# A nanobody interface on a GGDEF domain-containing protein

## The starting design

The starting design is a nanobody of 124 residues, modelled with all three CDR loops against a GGDEF domain-containing protein from Morganellaceae.

Target sequence: MLLEDRFEQLKRHLNRNKSNQESTFNIVFIDLNNFKIINDTHGHAFGDKSRISFAKALHESIREEDTASRISGDEFVLLLEQQDHPLDVSLFFERLDKNVARQLKENNCPIKLEYSFGLATYPNDGESLKSLLHVADNRMYDMKKQPKQ

Starting nanobody: QVQLQESGGGLVQPGGSLRLSCAASGRTGRTYETGWFRQAPGKGREFVASIFELVGSTDYTDSVKGRFTISRDNAKNTMYLQMNNLKPEDTATYYCARATRIVDETRPENYDHWGQGTQVTVSS

The two are predicted to dock like this:
């Protein structure tokens, strides 16, 4: 209900406000890496604090018109609107990384919390929620397969 | 590792009803699609119905719309296929399946875990 309804509301809003420039928005699928290991190493209370820190950082990193939905304990989906110009993906994730580091410090979680993400753009990557989520999931899966350490 | 087991198949007359069950056991990873496929002798596996787990929406192949209903009982970790107004063309081995990726639900190659199947026979 919530994610699909928000997606359709956003499509309707953009279609009503369309100008000569094509309006877009982004779907971002995010998964926290290796969270079972964090729970096993530091305990579930520590793991819960880490997830809370990440959720707070996400909230701080999006704008009022953007949407963040938690799908499971370790998975999130974002709907990021674009205004008059394309979203700078690097700048958004740089802001997210800074906010994650700050939230972890404030909650006394001395870990490096890593995540994987995939991004899809309406309408170029698809026009339905499921097709966009398919593209984002594939990009996130490809990121997980690459060694980072 | 998830294991899937179908039950509820059998012999029915045209117009009859059956309810198939798919019980999941073992370690369940992330699941984004849960579906039913069927296979008649000499044919490939045909998509029947599915649930897109992220939002709970359902999809059905055209030949079963209005007659079949897919549903789930999360407390029992069991998926169901209610089949009403059965026709001889519905005769097949029915399989449940799960995908760990967000996929085109109609393609059997996109599913990672399969049950062993249950036979449904609709006599003419």
């Amino acid at each position: 209900m919530l994610l699909e309804d928000r997606f359709e509301q956003l499509k309707r809003h953009l279609n009503r406000n369309k100008s000569n420039q094509e309006s877009t928005f982004n779907i971002v699928f995010i998964d926290l890496n290796n969270f079972k290991i964090i729970n096993d190493t530091h305990g579930h209370a520590f793991g819960d604090k880490s997830r809370i820190s990440f959720a707070k950082a996400l909230h701080e990193s999006i704008r009022e018109e953007d949407t963040a939905s938690r799908i499971s304990g370790d998975e999130f989906v974002l709907l990021l609107e674009q205004q008059d110009h394309p979203l700078d993906v690097s700048l958004f994730f740089e802001r997210l990384d800074k906010n994650v580091a700050r939230q972890l410090k404030e909650n006394n979680c001395p870990i490096k919390l890593e995540y994987s993400f995939g991004l899809a753009t309406y309408p170029n990557d698809g026009e339905s929620l499921k097709s966009l989520l398919h593209v984002a999931d594939n990009r996130m899966y490809d990121m997980k397969k690459q060694p980072k350490q | 590792q998830v294991q899937l087991q179908e039950s509820g198949g059998g012999l029915v007359q045209p117009g009859g009803s059956l309810r198939l069950s798919c019980a999941a056991s073992g370690r369940t990873g992330r699941t984004y699609e849960t579906g039913w496929f069927r296979q008649a002798p000499g044919k490939g596996r045909e998509f029947v119905a599915s649930i897109f787990e992220l939002v709970g929406s359902t999809d059905y192949t055209d030949s079963v719309k209005g007659r079949f209903t897919i549903s789930r009982d999360n407390a029992k970790n069991t998926m169901y296929l209610q089949m009403n107004n059965l026709k001889p063309e519905d005769t097949a081995t029915y399989y449940c399946a799960r995908a760990t990726r967000i996929v085109d639900e109609t393609r059997p190659e996109n599913y990672d875990h399969w049950g062993q199947g249950t036979q449904v026979t609709v006599s003419s």

Numbering runs sequentially along each chain and follows no antibody scheme. All structures and binding outcomes described here are computed, and none is measured.

The nanobody lies across a helical face of the target and the strands beside it. In CDR3, I102 rests against target F29, K130, L133, H134 and D137, and its backbone forms hydrogen bonds with H134 and D137. Its neighbor R101 reaches target D137, N138 and Y141. CDR2 supplies the hydrophobic F52, against target K130 and L133, and L54, against target I71 and L133.

In CDR1, Y32 touches target F29 and hydrogen-bonds to E75. Binder R30 forms salt bridges with target E75 and D137, while lying near the like charge of K144. Binder E33 and E105 both pair with target K130.

## Hydrophobic contacts in CDR3 and CDR2

The I102F variant is predicted to bind the target worse than the starting design. The change puts a flat aromatic ring where a branched aliphatic side chain meets target F29 and the helix around L133. The variant cannot be placed reliably, so the contacts do not explain the result. It suggests only that phenylalanine is not an easy substitute in this particular background.

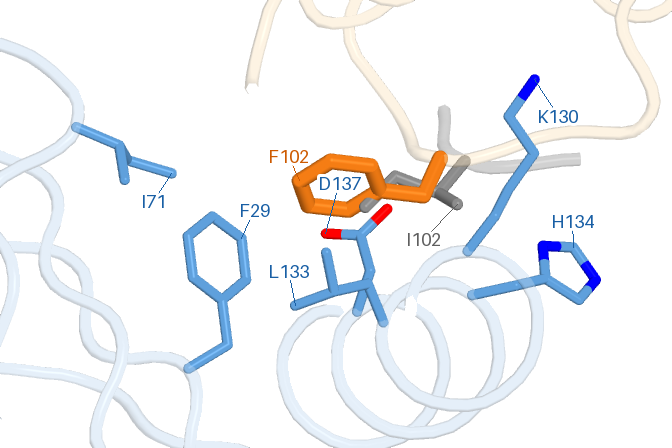
I102F beside target F29, I71, K130, L133, H134 and D137, with the old side chain gray, the new one orange and target residues blue, as in all close-ups. These views use one predicted model apiece and draw its polar contacts as dashes; only those that persist from model to model count as bonds in the text.

Against the best design so far, still the starting one, L54I with I102L is predicted to be weaker. Both changes preserve size and hydrophobicity but move a branch point, one beside target I71 and L133, the other beside F29 and the helix. No dependable binding geometry emerges. Shape may matter as well as hydrophobicity, although the loss cannot be assigned to either position.

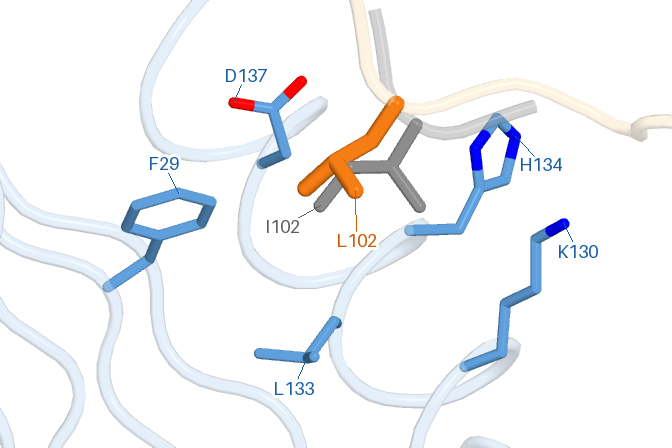
I102L with target F29, K130, L133, H134 and D137.

With L54N, predicted binding weakens. The original leucine covers the nonpolar target residues I71 and L133, whereas asparagine offers an amide of similar size that needs hydrogen-bond partners. The variant's placement is uncertain, but a plausible reading is that this patch poorly repays the removal of water from a polar group.

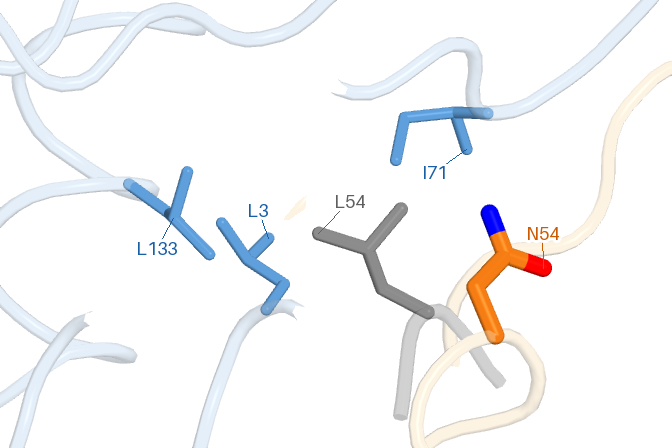
L54N laid onto the earlier design's pose, near target L3, I71 and L133.

## Polar partners and the helical face

The variant combining Y32S and E33V in CDR1 is expected to bind worse. Serine is probably too short to reproduce the tyrosine's contact with target F29 and hydrogen bond to E75, and valine cannot form the glutamate's salt bridge with target K130. The model settles on no reliable arrangement, and either change could be responsible.

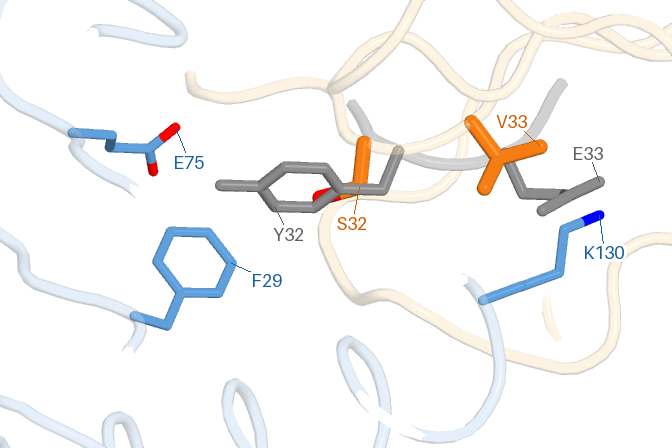
Y32S and E33V with target F29, E75 and K130.

Relative to the best design so far, F52E is computed to be weaker. The CDR2 phenylalanine lies against target K130 and L133. A glutamate might in principle pair with the lysine, but no trustworthy pose supports this. It would also give up a broad nonpolar surface and add a negative charge near a lysine that binder E33 and E105 already engage.

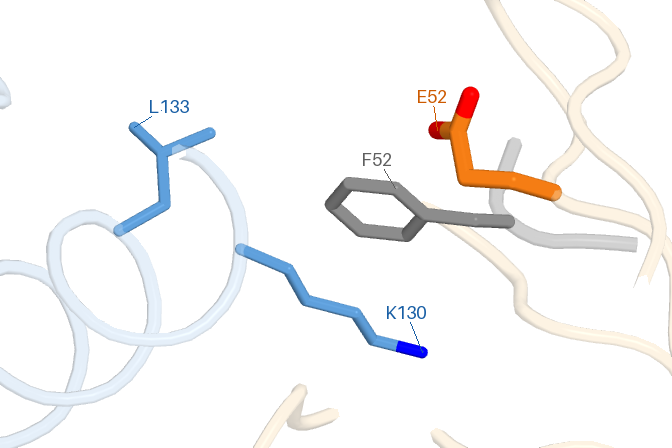
F52E laid onto the earlier design's pose, beside target K130 and L133.

With R101S, modelled binding weakens. The CDR3 arginine forms a salt bridge with target D137, hydrogen-bonds to N138 and lies against Y141. Serine has neither the charge nor the length to do all of this, which probably accounts for the decline, though the variant's own position on the target is unresolved.

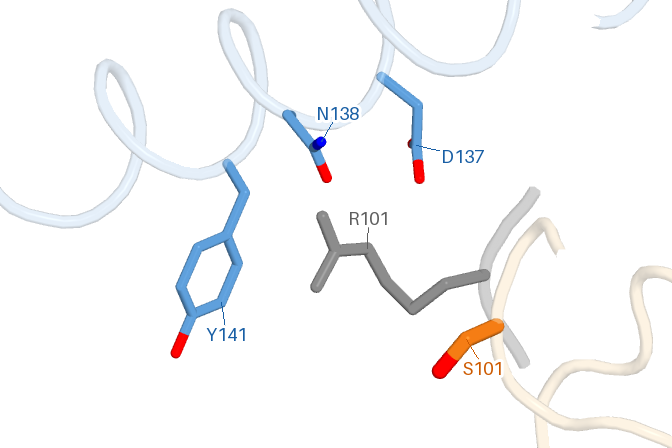
R101S with target D137, N138 and Y141.

The F52T variant is predicted to bind worse. Threonine avoids the charge of glutamate, but it is small and partly polar, and would cover much less of target K130 and L133 than the ring does. Its contacts cannot be read with confidence. Taken with F52E, the result suggests that the phenylalanine's surface is itself useful.

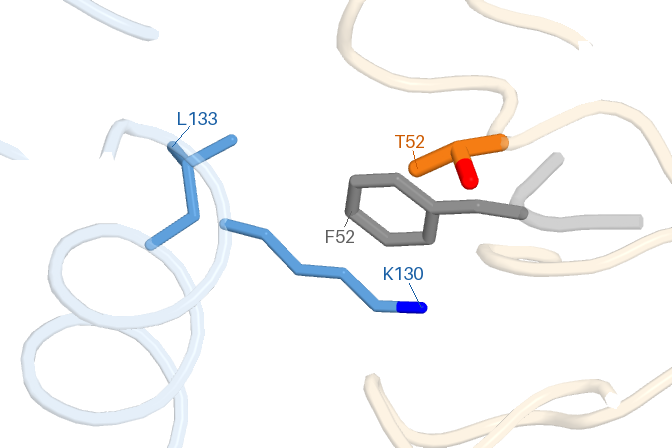
F52T with target K130 and L133.

Compared with the best design so far, I102M is predicted to be weaker. Methionine keeps the position nonpolar, but replaces the compact isoleucine between target F29 and the helix with a longer, more flexible chain. The complex is too uncertain to reveal a cause. Hydrophobicity alone is evidently no guarantee at this position.

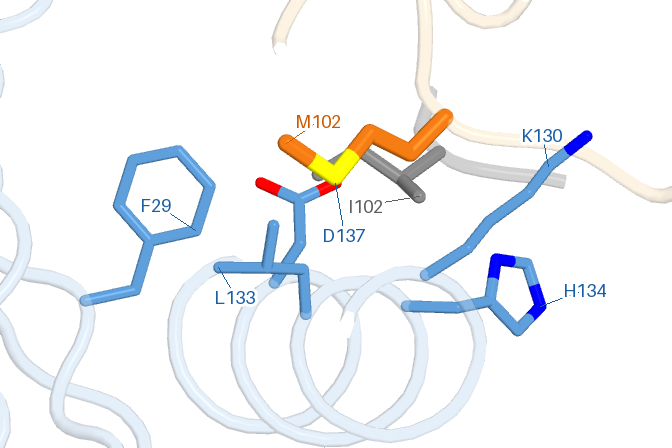
I102M with target F29, K130, L133, H134 and D137.

With F52W and E105Y together, predicted binding weakens. Tryptophan enlarges the ring lying against target K130 and L133, while tyrosine removes a CDR3 salt bridge to the same lysine. Two bulky groups might crowd this part of the helix, but there is no secure pose to test that idea, and the changes cannot be separated. The starting design remains the best so far.

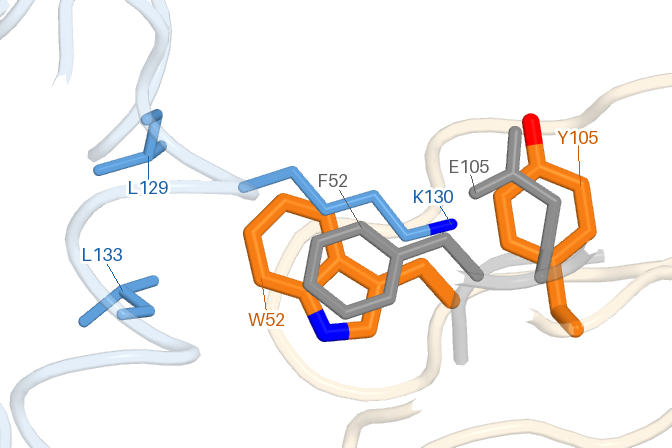
F52W and E105Y with target L129, K130 and L133.

## The strand contacts and their surroundings

The Y32H variant is predicted to bind the target far better, and it becomes the best design so far. Histidine keeps both of the tyrosine's interactions, touching target F29 and hydrogen-bonding to E75. Elsewhere, binder V55 in CDR2 gains a contact with target E4. The shorter side chain may let the nanobody settle differently while still supplying a donor to the carboxylate, although such similar contacts do not fully explain so large a gain.

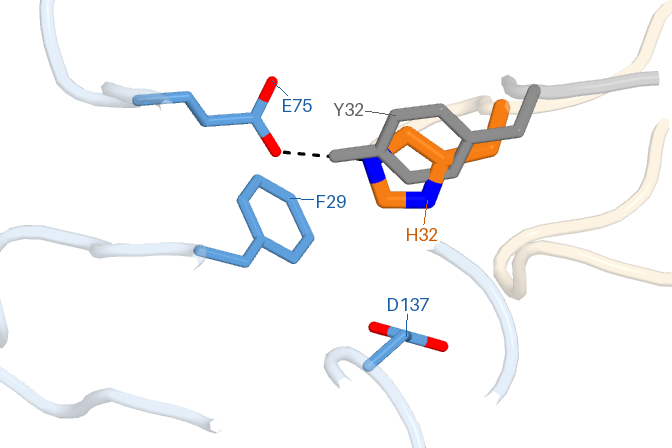
Y32H with target F29, E75 and D137.

Against the design carrying H32, L54S with I102V is computed to be far weaker. In that design, binder L54 touches target I71, and I102 retains its contacts with F29 and the helix. Serine removes most of the first side chain's nonpolar surface, and valine shortens the second by one carbon. The variant has no well-defined placement. Lost packing is a reasonable inference, but the share of each change is unknown.

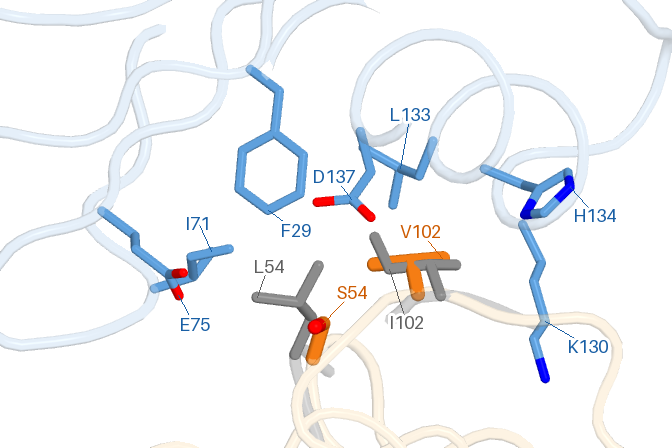
I102V and L54S with target F29, I71, E75, K130, L133, H134 and D137.

With R101I, predicted binding weakens sharply. Isoleucine could offer a nonpolar surface to target Y141, but it cannot replace the arginine's salt bridge with D137 or hydrogen bond with N138. The model again fails to place the nanobody convincingly. As with serine, the likely problem is the loss of a long side chain with a charged, hydrogen-bonding tip.

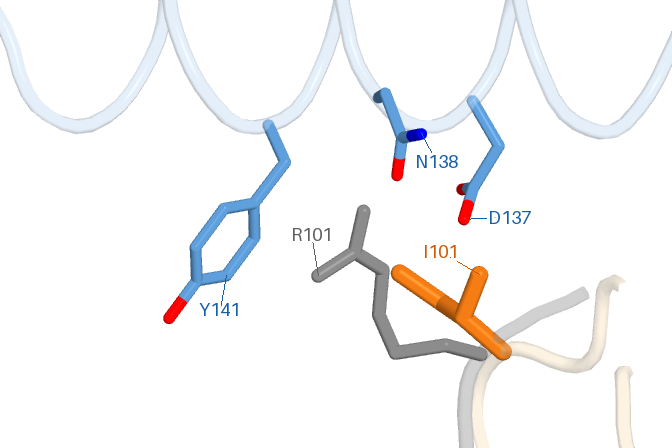
R101I laid onto the earlier design's pose, beside target D137, N138 and Y141.

The F52N variant is expected to bind far worse. A small polar amide replaces the ring against target K130 and L133, and the resulting pose is unreliable. Glutamate, threonine and asparagine all surrender nonpolar area here, while the larger tryptophan appears only in an unfavorable pair. Phenylalanine therefore seems the best match among those tried.

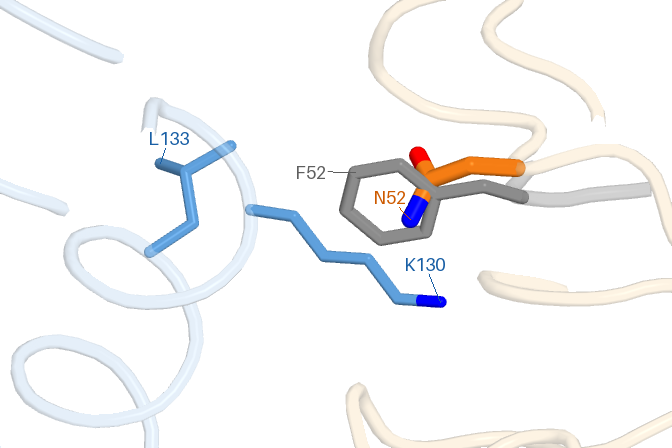
F52N with target K130 and L133.

## The acidic patch and CDR3

Relative to the best design so far, H32K with V103H is predicted to be stronger, and both changes are carried forward. Lysine keeps the contact with target F29 and turns the hydrogen bond to E75 into a salt bridge. In CDR3, V103 has a backbone hydrogen bond to target K130, whereas H103 only grazes K130 and H134.

Binder R30 also gains a salt bridge with target D74, and R101 lies more closely against target D137. Better charge pairing with this acidic surface is an attractive explanation, but no variant isolates the lysine, and H103 could contribute by shaping its loop.

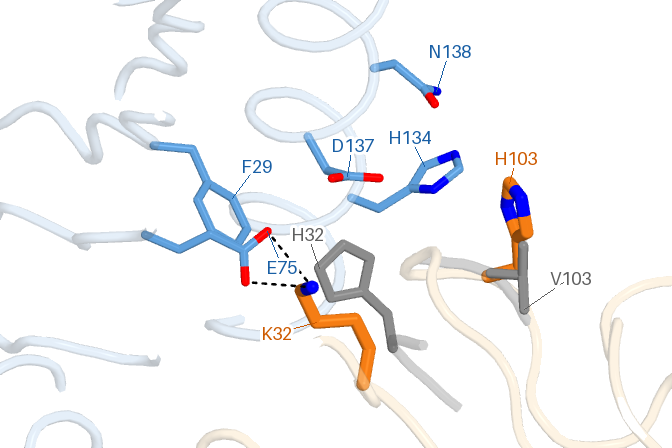
H32K and V103H with target F29, E75, H134, D137 and N138.

With R101K, predicted binding weakens greatly. Although the charge is conserved, lysine makes only marginal contact with target D137 and Y141, losing the arginine's salt bridge to D137 and hydrogen bond to N138. Arginine's longer reach and flat guanidinium group, which can donate hydrogen bonds in several directions, probably let it engage these residues together.

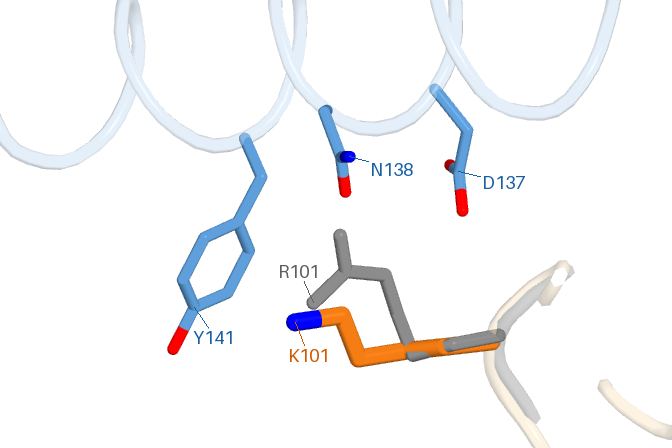
R101K with target D137, N138 and Y141.

The variant combining I102F and E105D is predicted to bind better, and it becomes the best design so far. F102 keeps the contacts with target F29, L133 and D137 and the backbone hydrogen bonds to H134 and D137. It now reaches target I71, while giving up packing against K130 and H134. The shorter D105 loses the salt bridge to target K130 and has no consistent partner. Binder K32 also loses contact with target F29, as does binder F52 with target L133.

The ring may take over some of the nonpolar surface those neighbors leave. Yet I102F alone is unfavorable in the starting design, so any benefit seems to depend on context, whether from D105, K32 or H103. Neither change in this pair can be credited alone.

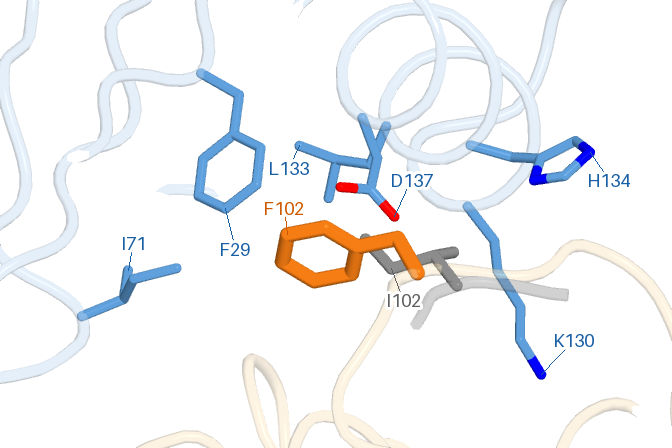
I102F with target F29, I71, K130, L133, H134 and D137.

## What the target asks of a binder

The best design overall carries Y32K, I102F, V103H and E105D. It is predicted to bind far better than the starting design, and its interface is modelled with confidence.

Final nanobody: QVQLQESGGGLVQPGGSLRLSCAASGRTGRTKETGWFRQAPGKGREFVASIFELVGSTDYTDSVKGRFTISRDNAKNTMYLQMNNLKPEDTATYYCARATRFHDDTRPENYDHWGQGTQVTVSS

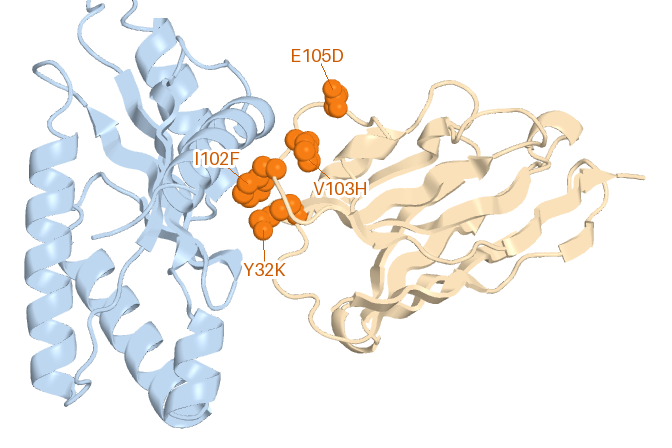
The whole final complex, with the target pale blue, the binder pale orange and side chains that differ from the start as orange spheres.

The predictions favor a hydrophobic center bordered by complementary charges. Binder position 102 carries that center, lying against target F29, I71, L133 and D137 while its backbone bonds to the helix. Isoleucine serves in the starting context and phenylalanine in the final one. CDR2 is best left with F52 against target K130 and L54 against target L3 and I71. Binder V55 adds a contact with target E4, and binder D104 with target S131 and H134.

On the acidic side, the predictions favor arginine at binder position 101, facing target D137, N138 and Y141. At position 32 they favor a donor to target E75, either histidine or, in company with H103, lysine. Binder R30 pairs with target D31, D74 and E75, although it is never varied. Binder E33 keeps its salt bridge to target K130, whereas the one from position 105 is dispensable in the final context.

The changes to avoid, on these predictions, are small or polar side chains at binder positions 52 and 54 and replacements for R101, even lysine. Substitutions at position 102 need to be judged together with their neighbors.